User: Here are a target, a DUF1257 domain-containing protein from a Chloroflexota bacterium, and a nanobody designed against it.

Target: MSHFTRVRTQFRDLDRMRTALVDLGYTVEEGAVRGYQGRQEKADIVVRTDTDFDIGFRREGESVIMVGDFWGLRINRSEFLQQVTQRYAYLTVSEQAAANGWQMTTEEVQEDGSIRLVMQRWA

Starting nanobody: QVQLQESGGGLVQAGGSLRLSCKASGITYDIYVPTWYRQAPGKERELVALIFLSGTSATVDSVKGRFTISRDNVQNTVYLEMNNLKPEDTAVYYCNAQDLLTDEDYWGQGTQVTVSS

How does the nanobody sit?

Model: All structures and binding effects here are computed, with none measured. Numbering runs sequentially along each chain, without an antibody scheme.

The binder's Ser57, Thr59 and Asp61, in and just after CDR2, form backbone hydrogen bonds along the target strand carrying Ile115, Leu117 and Met119. Binder Val33, Leu50, Phe52, Leu53 and Leu100 rest against the target helix around Gln86, Ala89 and Val93, while Leu101 reaches Gln10 in a target loop. Each design is compared with the parent sequence, meaning the best so far.

User: What happens if the binder's Thr56 is swapped to Val?

Model: Thr56, in CDR2, hydrogen-bonds to the backbone of target Ile115 and packs against Ile115 and Leu117. The swap is predicted to weaken binding, and no reliable pose emerges. Valine has threonine's shape without its hydroxyl, so that polar group probably matters beside the target backbone.

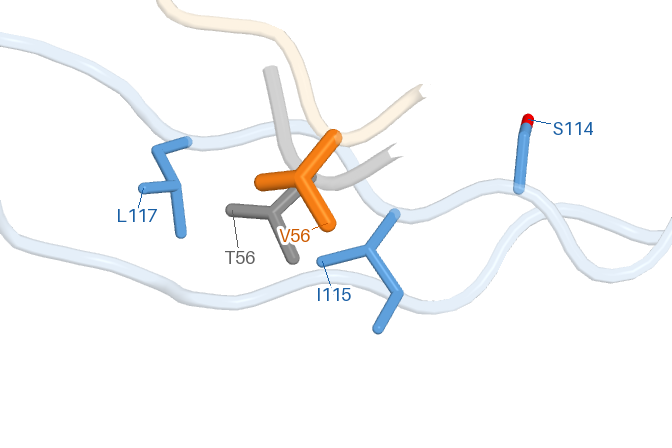
Thr56 to Val near target Ser114, Ile115 and Leu117, with the old side chain gray, the new one orange and target residues blue. Dashes in these pictures mark polar contacts in a single prediction; some don't hold up in repeat predictions, and the text doesn't count them.

User: How about Leu50 to Trp, Leu53 to Tyr and Thr59 to Arg?

Model: In CDR2, Leu50 touches target Val93 and Met119, Leu53 touches Gln86, and Thr59 pairs its backbone with Leu117 and Met119. This design is predicted to bind far worse, with no trustworthy placement. All three side chains grow, so crowding is plausible, but none can be singled out.

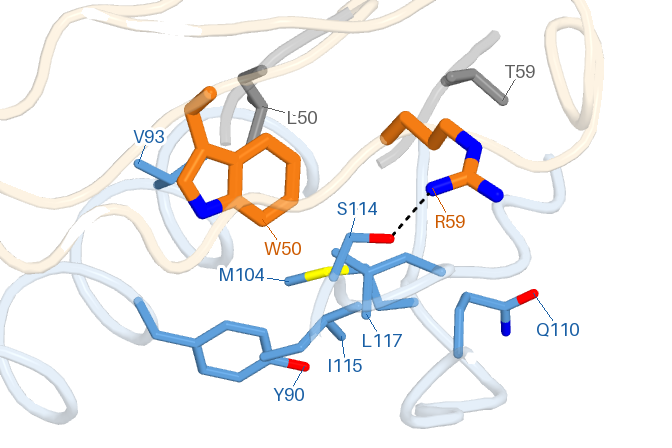
Thr59 to Arg and Leu50 to Trp, with target residues including Val93, Met104 and Leu117.

User: And Tyr32 to Asp, Phe52 to Leu and Thr56 to Asp?

Model: Tyr32, in CDR1, has no lasting target contact. Phe52, in CDR2, lies on the helix at Ala89, Tyr90 and Val93, and Thr56 sits against Ile115 and Leu117. Binding is predicted to weaken, and the pose is uncertain. Losing the ring or putting a charge beside hydrophobic residues could each be responsible.

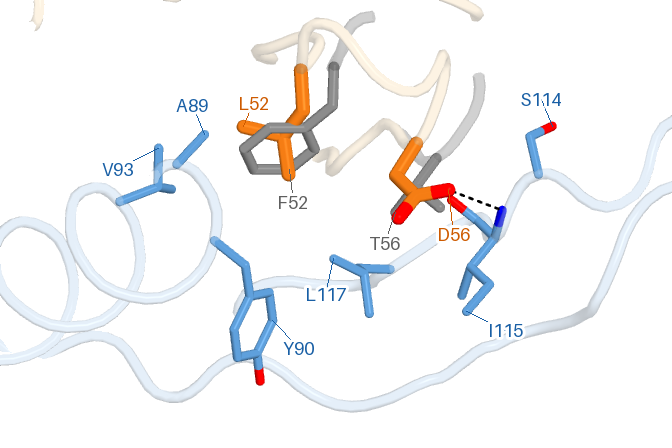
Phe52 to Leu and Thr56 to Asp, with target Ala89, Tyr90, Val93, Ile115 and Leu117.

User: What about Ser57 to Gly with Ala58 to Thr?

Model: Ser57 pairs its backbone with target Ile115 and Leu117, and Ala58 nestles against Leu117 and Met119. The pair is predicted to weaken binding sharply, leaving no dependable pose. Glycine may loosen the binder's strand, or threonine may not fit in alanine's space.

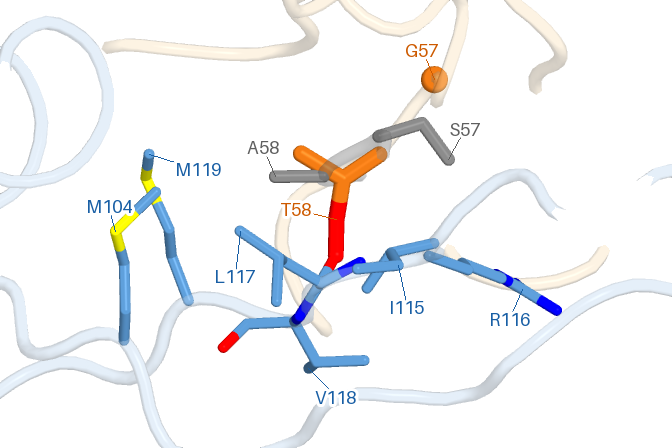
Ala58 to Thr and Ser57 to Gly along target Ile115 to Met119.

User: Suppose Leu53 goes to Phe, Thr56 to Ser and Ala58 to Pro.

Model: Leu53 contacts target Gln86, Thr56 contacts Ile115 and Leu117, and Ala58 contacts Leu117 and Met119. This combination is predicted to bind much worse, and its placement is unresolved. Proline tends to distort strands, which makes it a suspect, though the other swaps may contribute.

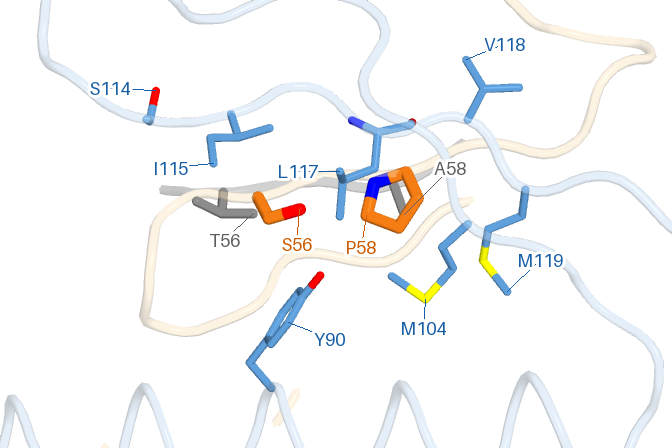
Thr56 to Ser and Ala58 to Pro, laid onto the earlier design's pose near target Ile115, Leu117 and Met119.

User: What does Thr56 to Gly do?

Model: It removes the side chain that bonds to target Ile115 and packs on Ile115 and Leu117. A large loss of binding is predicted, with no convincing pose. Valine keeps the bulk and costs less, suggesting that threonine's shape and hydroxyl both help.

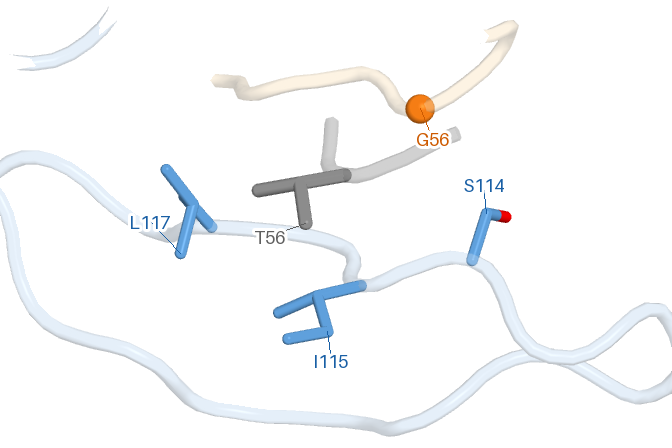
Thr56 to Gly beside target Ser114, Ile115 and Leu117.

User: And Leu50 to Arg with Thr59 to Phe?

Model: Leu50 lies between target Val93 and Met119, and Thr59 belongs to the backbone pairing. Predicted binding is far worse, and the nanobody finds no settled position. Arginine probably suits that greasy patch poorly, but phenylalanine's share is unknown.

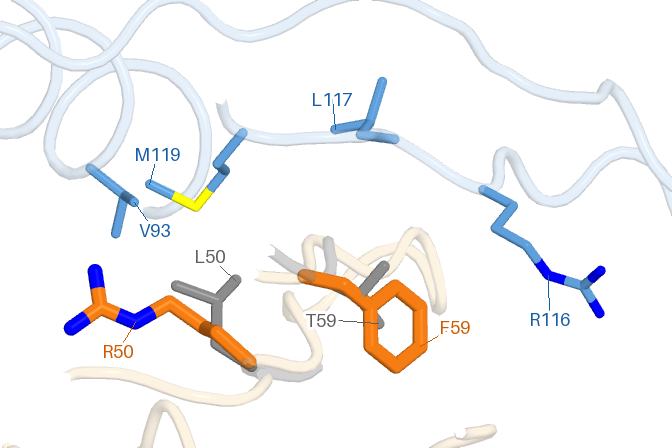
Thr59 to Phe and Leu50 to Arg, laid onto the earlier design's pose near target Val93, Arg116, Leu117 and Met119.

User: What about Val33 to Trp and Phe52 to Trp?

Model: Val33, in CDR1, touches target Val93, and Phe52 covers Ala89, Tyr90 and Val93. The swaps are predicted to weaken binding greatly, without a credible pose. Two tryptophans may be more than this helix face can accommodate.

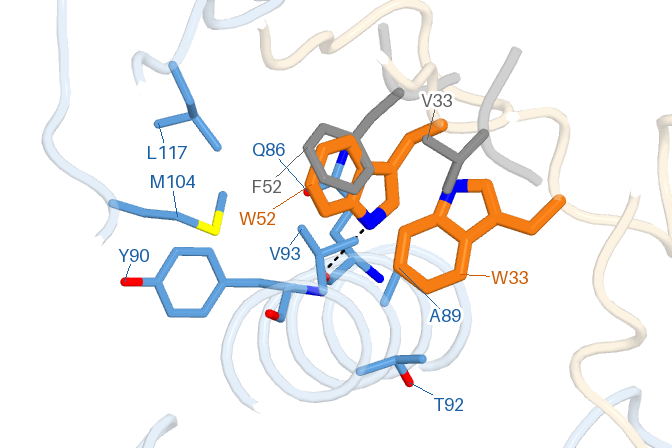
Phe52 to Trp and Val33 to Trp, with target residues including Ala89, Tyr90 and Val93.

User: How do Leu53 to Ser and Leu100 to Pro fare?

Model: Leu53 rests on target Gln86, and Leu100, in CDR3, on Ala89. This design is predicted to bind better and becomes the parent sequence. Pro100 packs on Ala89 and Thr92, and its backbone hydrogen-bonds to Thr92. Ser53 only grazes Gln86, and Thr56 loses its bond to Ile115, so that bond is not indispensable. Proline may steady CDR3 against the helix, although the two swaps share the credit.

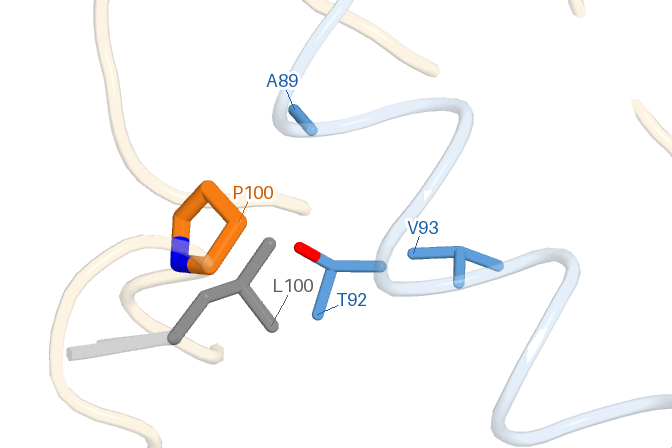
Leu100 to Pro beside target Ala89, Thr92 and Val93.

User: What about Gly55 to Asp, Ser57 to Val and Asp99 to Glu?

Model: Gly55, in CDR2, skims target Ser114 and Ile115, Ser57 pairs with the strand, and Asp99, in CDR3, brushes Gln10. The design is predicted to bind far worse. Asp55 still only skims, Val57 keeps the pairing and adds contact with Arg116, and Glu99 loses Gln10. Binder Asp103 gains a salt bridge to target Arg16, but framework Val60 and Asp61 lose packing on Met119 and Gln120, respectively. The nanobody may be sitting less snugly along the strand.

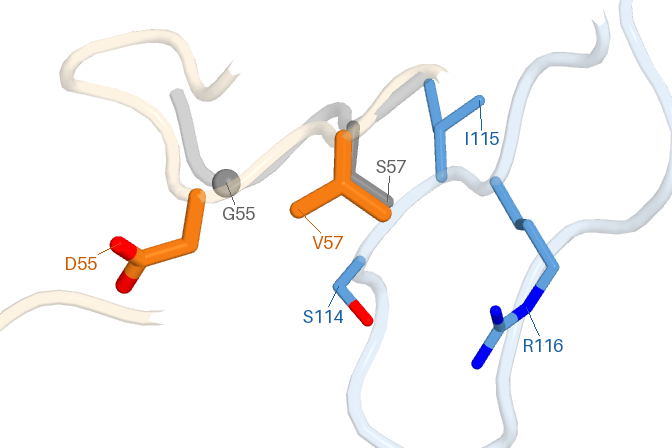
Ser57 to Val and Gly55 to Asp near target Ser114, Ile115 and Arg116.

User: And Ser54 to Pro?

Model: Ser54, in CDR2, only lightly touches target Gln86 in this parent sequence. The swap is predicted to weaken binding substantially. Pro54 makes no steady contact, and although Gly55 gains a backbone bond to Ile115, Thr56 stops packing on Ile115 and Leu117. Proline's constrained backbone likely reshapes the loop and displaces Thr56.

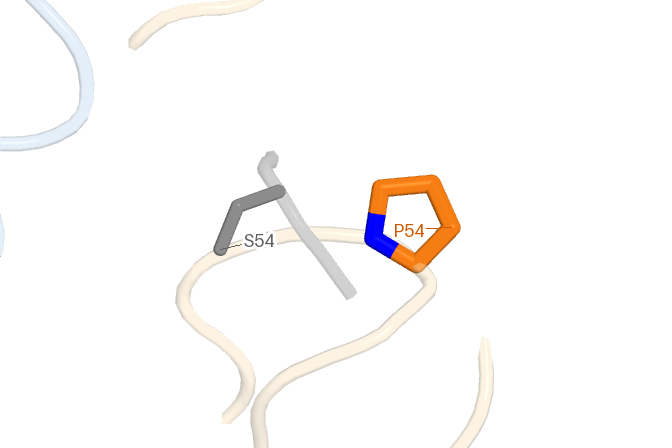
Ser54 to Pro, with the old binder laid onto the new pose and no target residue close enough to draw.

User: What if Pro100 goes to Gly and Leu101 to Val?

Model: Pro100 sits on target Ala89 and Thr92, while Leu101, also in CDR3, now contacts Gln10, Phe11 and Tyr88. Much weaker binding is predicted. Gly100 keeps the backbone bond to Thr92 but loses the packing, and Val101 retains leucine's partners. Lost helix contact and a floppier loop are plausible causes, though the shorter valine could also matter.

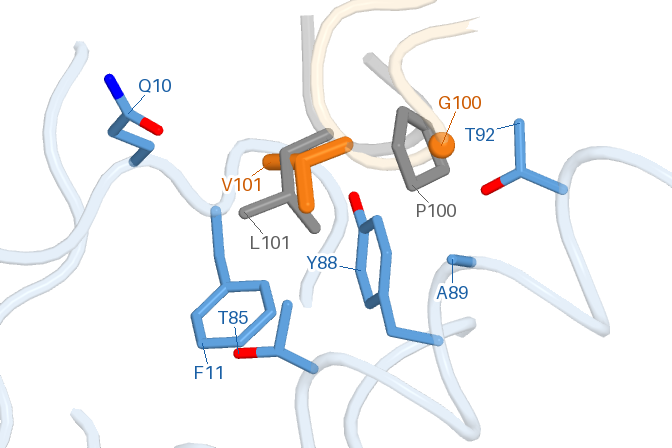
Leu101 to Val and Pro100 to Gly, with target Gln10, Phe11, Tyr88, Ala89 and Thr92.

User: What does Phe52 to Tyr do?

Model: It adds a hydroxyl to the ring lying on target Ala89, Tyr90 and Val93. The design is predicted to bind far worse and has no reliable pose. The site probably lacks room or a polar partner for that hydroxyl. Designs containing leucine or tryptophan here also lose ground, consistent with a close fit for phenylalanine.

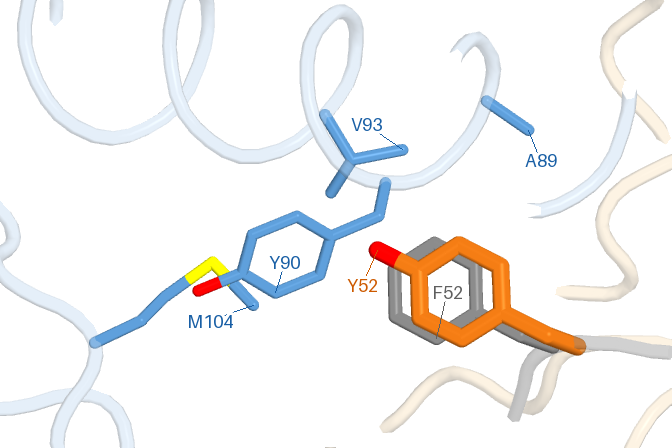
Phe52 to Tyr among target Ala89, Tyr90, Val93 and Met104.

User: And Asp99 to His?

Model: Asp99 makes only glancing contact with target Gln10. The swap is predicted to strengthen binding, so it joins the parent sequence. His99 both hydrogen-bonds to Gln10 and packs against it. Its polar ring seems to meet the glutamine's amide in a way that neither aspartate nor glutamate does here.

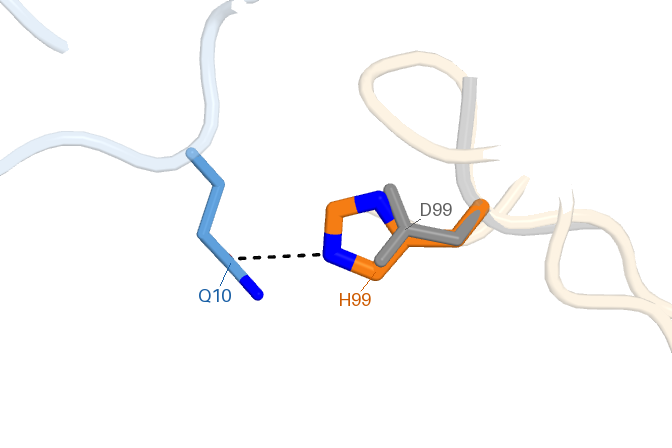
Asp99 to His beside target Gln10.

User: How about Tyr29 to Phe, Ser54 to Asp and Ser57 to Thr?

Model: Tyr29, in CDR1, has no steady target contact, Ser54 brushes Gln86, and Ser57 pairs with Ile115 and Leu117. Predicted binding is about unchanged, so the parent sequence stays. Phe29 remains out of contact, Asp54 skims Gln86 and Ser114, Thr57 keeps the pairing, and Thr56 regains its bond to Ile115. The new side chains seem to add little to the interface.

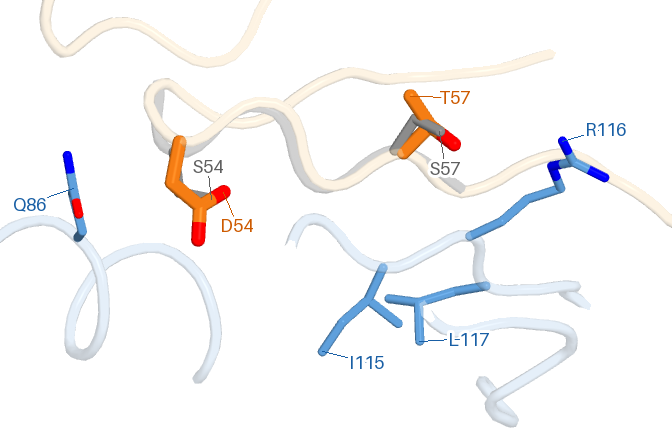
Ser57 to Thr and Ser54 to Asp, with target Gln86, Ile115, Arg116 and Leu117.

User: What about Tyr29 to Phe and Ser57 to Thr with Gln98 to Phe?

Model: Tyr29 is off the interface, Ser57 pairs with the strand, and Gln98, in CDR3, just reaches target Gln96. This design is predicted to bind better, and all three swaps carry forward. Phe98 packs on Thr92, Val93 and Gln96, while Phe29 and Thr57 behave as before. Framework Lys64 gains a salt bridge to target Glu107, and His99 loses its packing on Gln10. Covering more helix with an aromatic ring is the likeliest explanation, since the other two swaps also appear in the neutral design, but Phe98 is not tested alone.

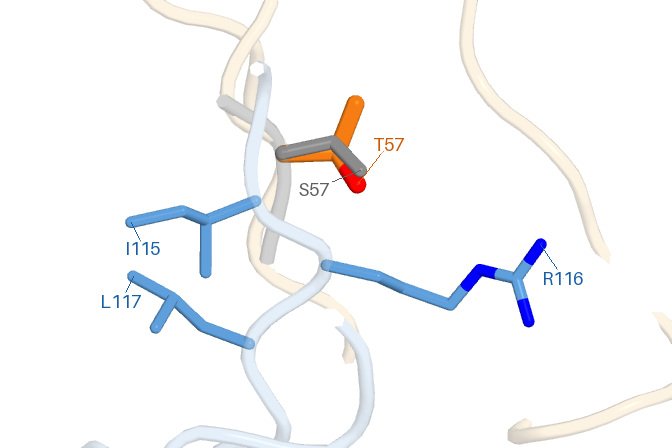
Ser57 to Thr beside target Ile115, Arg116 and Leu117.

User: And Val33 to Thr?

Model: Val33 packs on target Val93. The design is predicted to bind about as well as the parent sequence, which is retained. Thr33 has only faint contact with Val93, and His99 packs on Gln10 again. A similarly sized side chain appears tolerable here even when it is more polar.

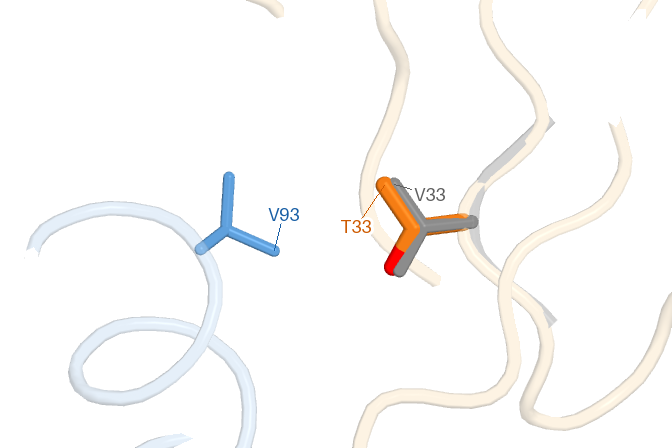
Val33 to Thr beside target Val93.

User: What happens with Gly55 to Asp and Pro100 to Val?

Model: Gly55 skims target Ser114 and Ile115, and Pro100 packs on Ala89 and Thr92, with a backbone bond to Thr92. Binding is predicted to weaken greatly. Asp55 adds no contact, and Val100 keeps Ala89 and the bond but stops packing on Thr92. Binder Ile31, Val33 and Ser54 lose their helix contacts, despite gains by Phe52 on Leu117, His99 on Gln10 and Asp103 with Arg16. Either swap could be shifting the loops against the helix.

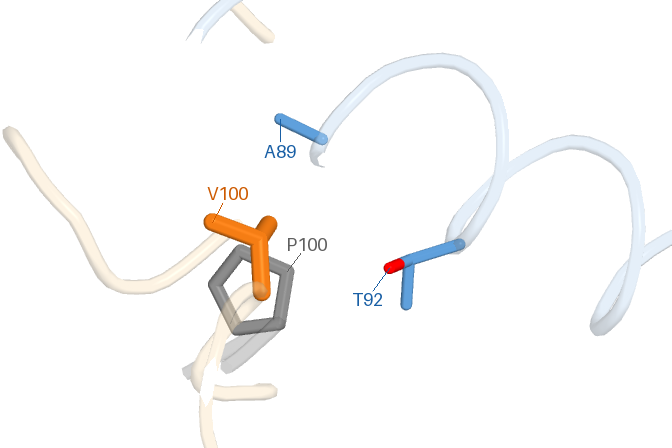
Pro100 to Val beside target Ala89 and Thr92.

User: And Ser54 to Asn?

Model: Ser54 packs on target Gln86 in the current parent sequence. Essentially no change in binding is predicted, and the swap is not kept. Asn54 makes the same contact, suggesting that either small polar residue serves.

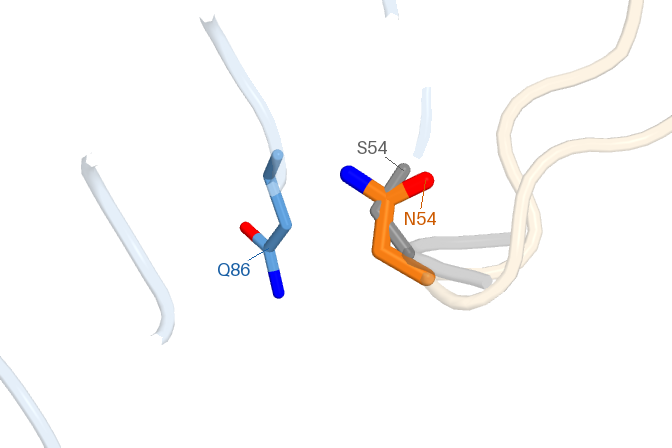
Ser54 to Asn beside target Gln86.

User: Which design is best overall?

Model: It is the one carrying Tyr29 to Phe, Leu53 to Ser, Ser57 to Thr, Gln98 to Phe, Asp99 to His and Leu100 to Pro. It is predicted to bind far better than the start, with a confidently modelled interface.

Final nanobody: QVQLQESGGGLVQAGGSLRLSCKASGITFDIYVPTWYRQAPGKERELVALIFSSGTTATVDSVKGRFTISRDNVQNTVYLEMNNLKPEDTAVYYCNAFHPLTDEDYWGQGTQVTVSS

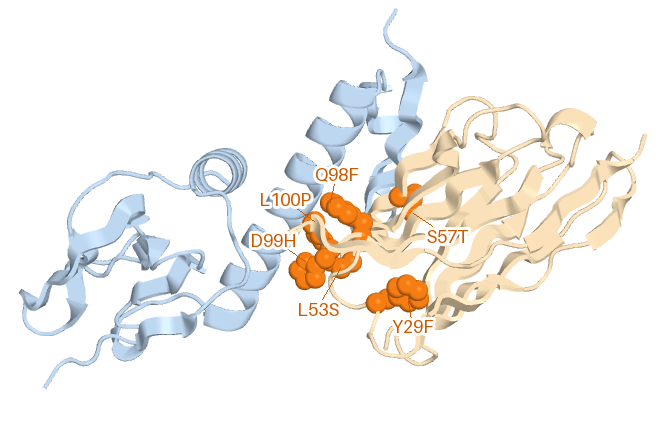
The whole final complex, with the target pale blue, the binder pale orange and side chains that differ from the start as orange spheres.

User: So what does this target want from a binder?

Model: The predictions favor backbone pairing of binder positions 57, 59 and 61 with the target strand from Ile115 to Met119. Serine or threonine serves at 57, alongside a small Ala58 and the compact, hydroxyl-bearing Thr56. Framework Leu47 and Val60 add hydrophobic contact with Met119, and Lys64 meets Glu107.

On the target helix, they favor closely fitted nonpolar side chains: Phe52 over Ala89, Tyr90 and Val93, with Leu50 nearby, and probably Phe98 and Pro100 around Thr92. At the target loop, they favor His99 as a polar partner for Gln10, with Leu101 against Phe11 and Tyr88. Position 33 accepts valine or threonine, and 54 accepts small polar residues.

The clearest things to avoid are tyrosine at 52, proline at 54, and valine or glycine at 56. The predictions also disfavor bulkier residues at 50, 58 and 59, aspartate at 55, and glycine at 57 or 100, though that evidence comes only from combined swaps.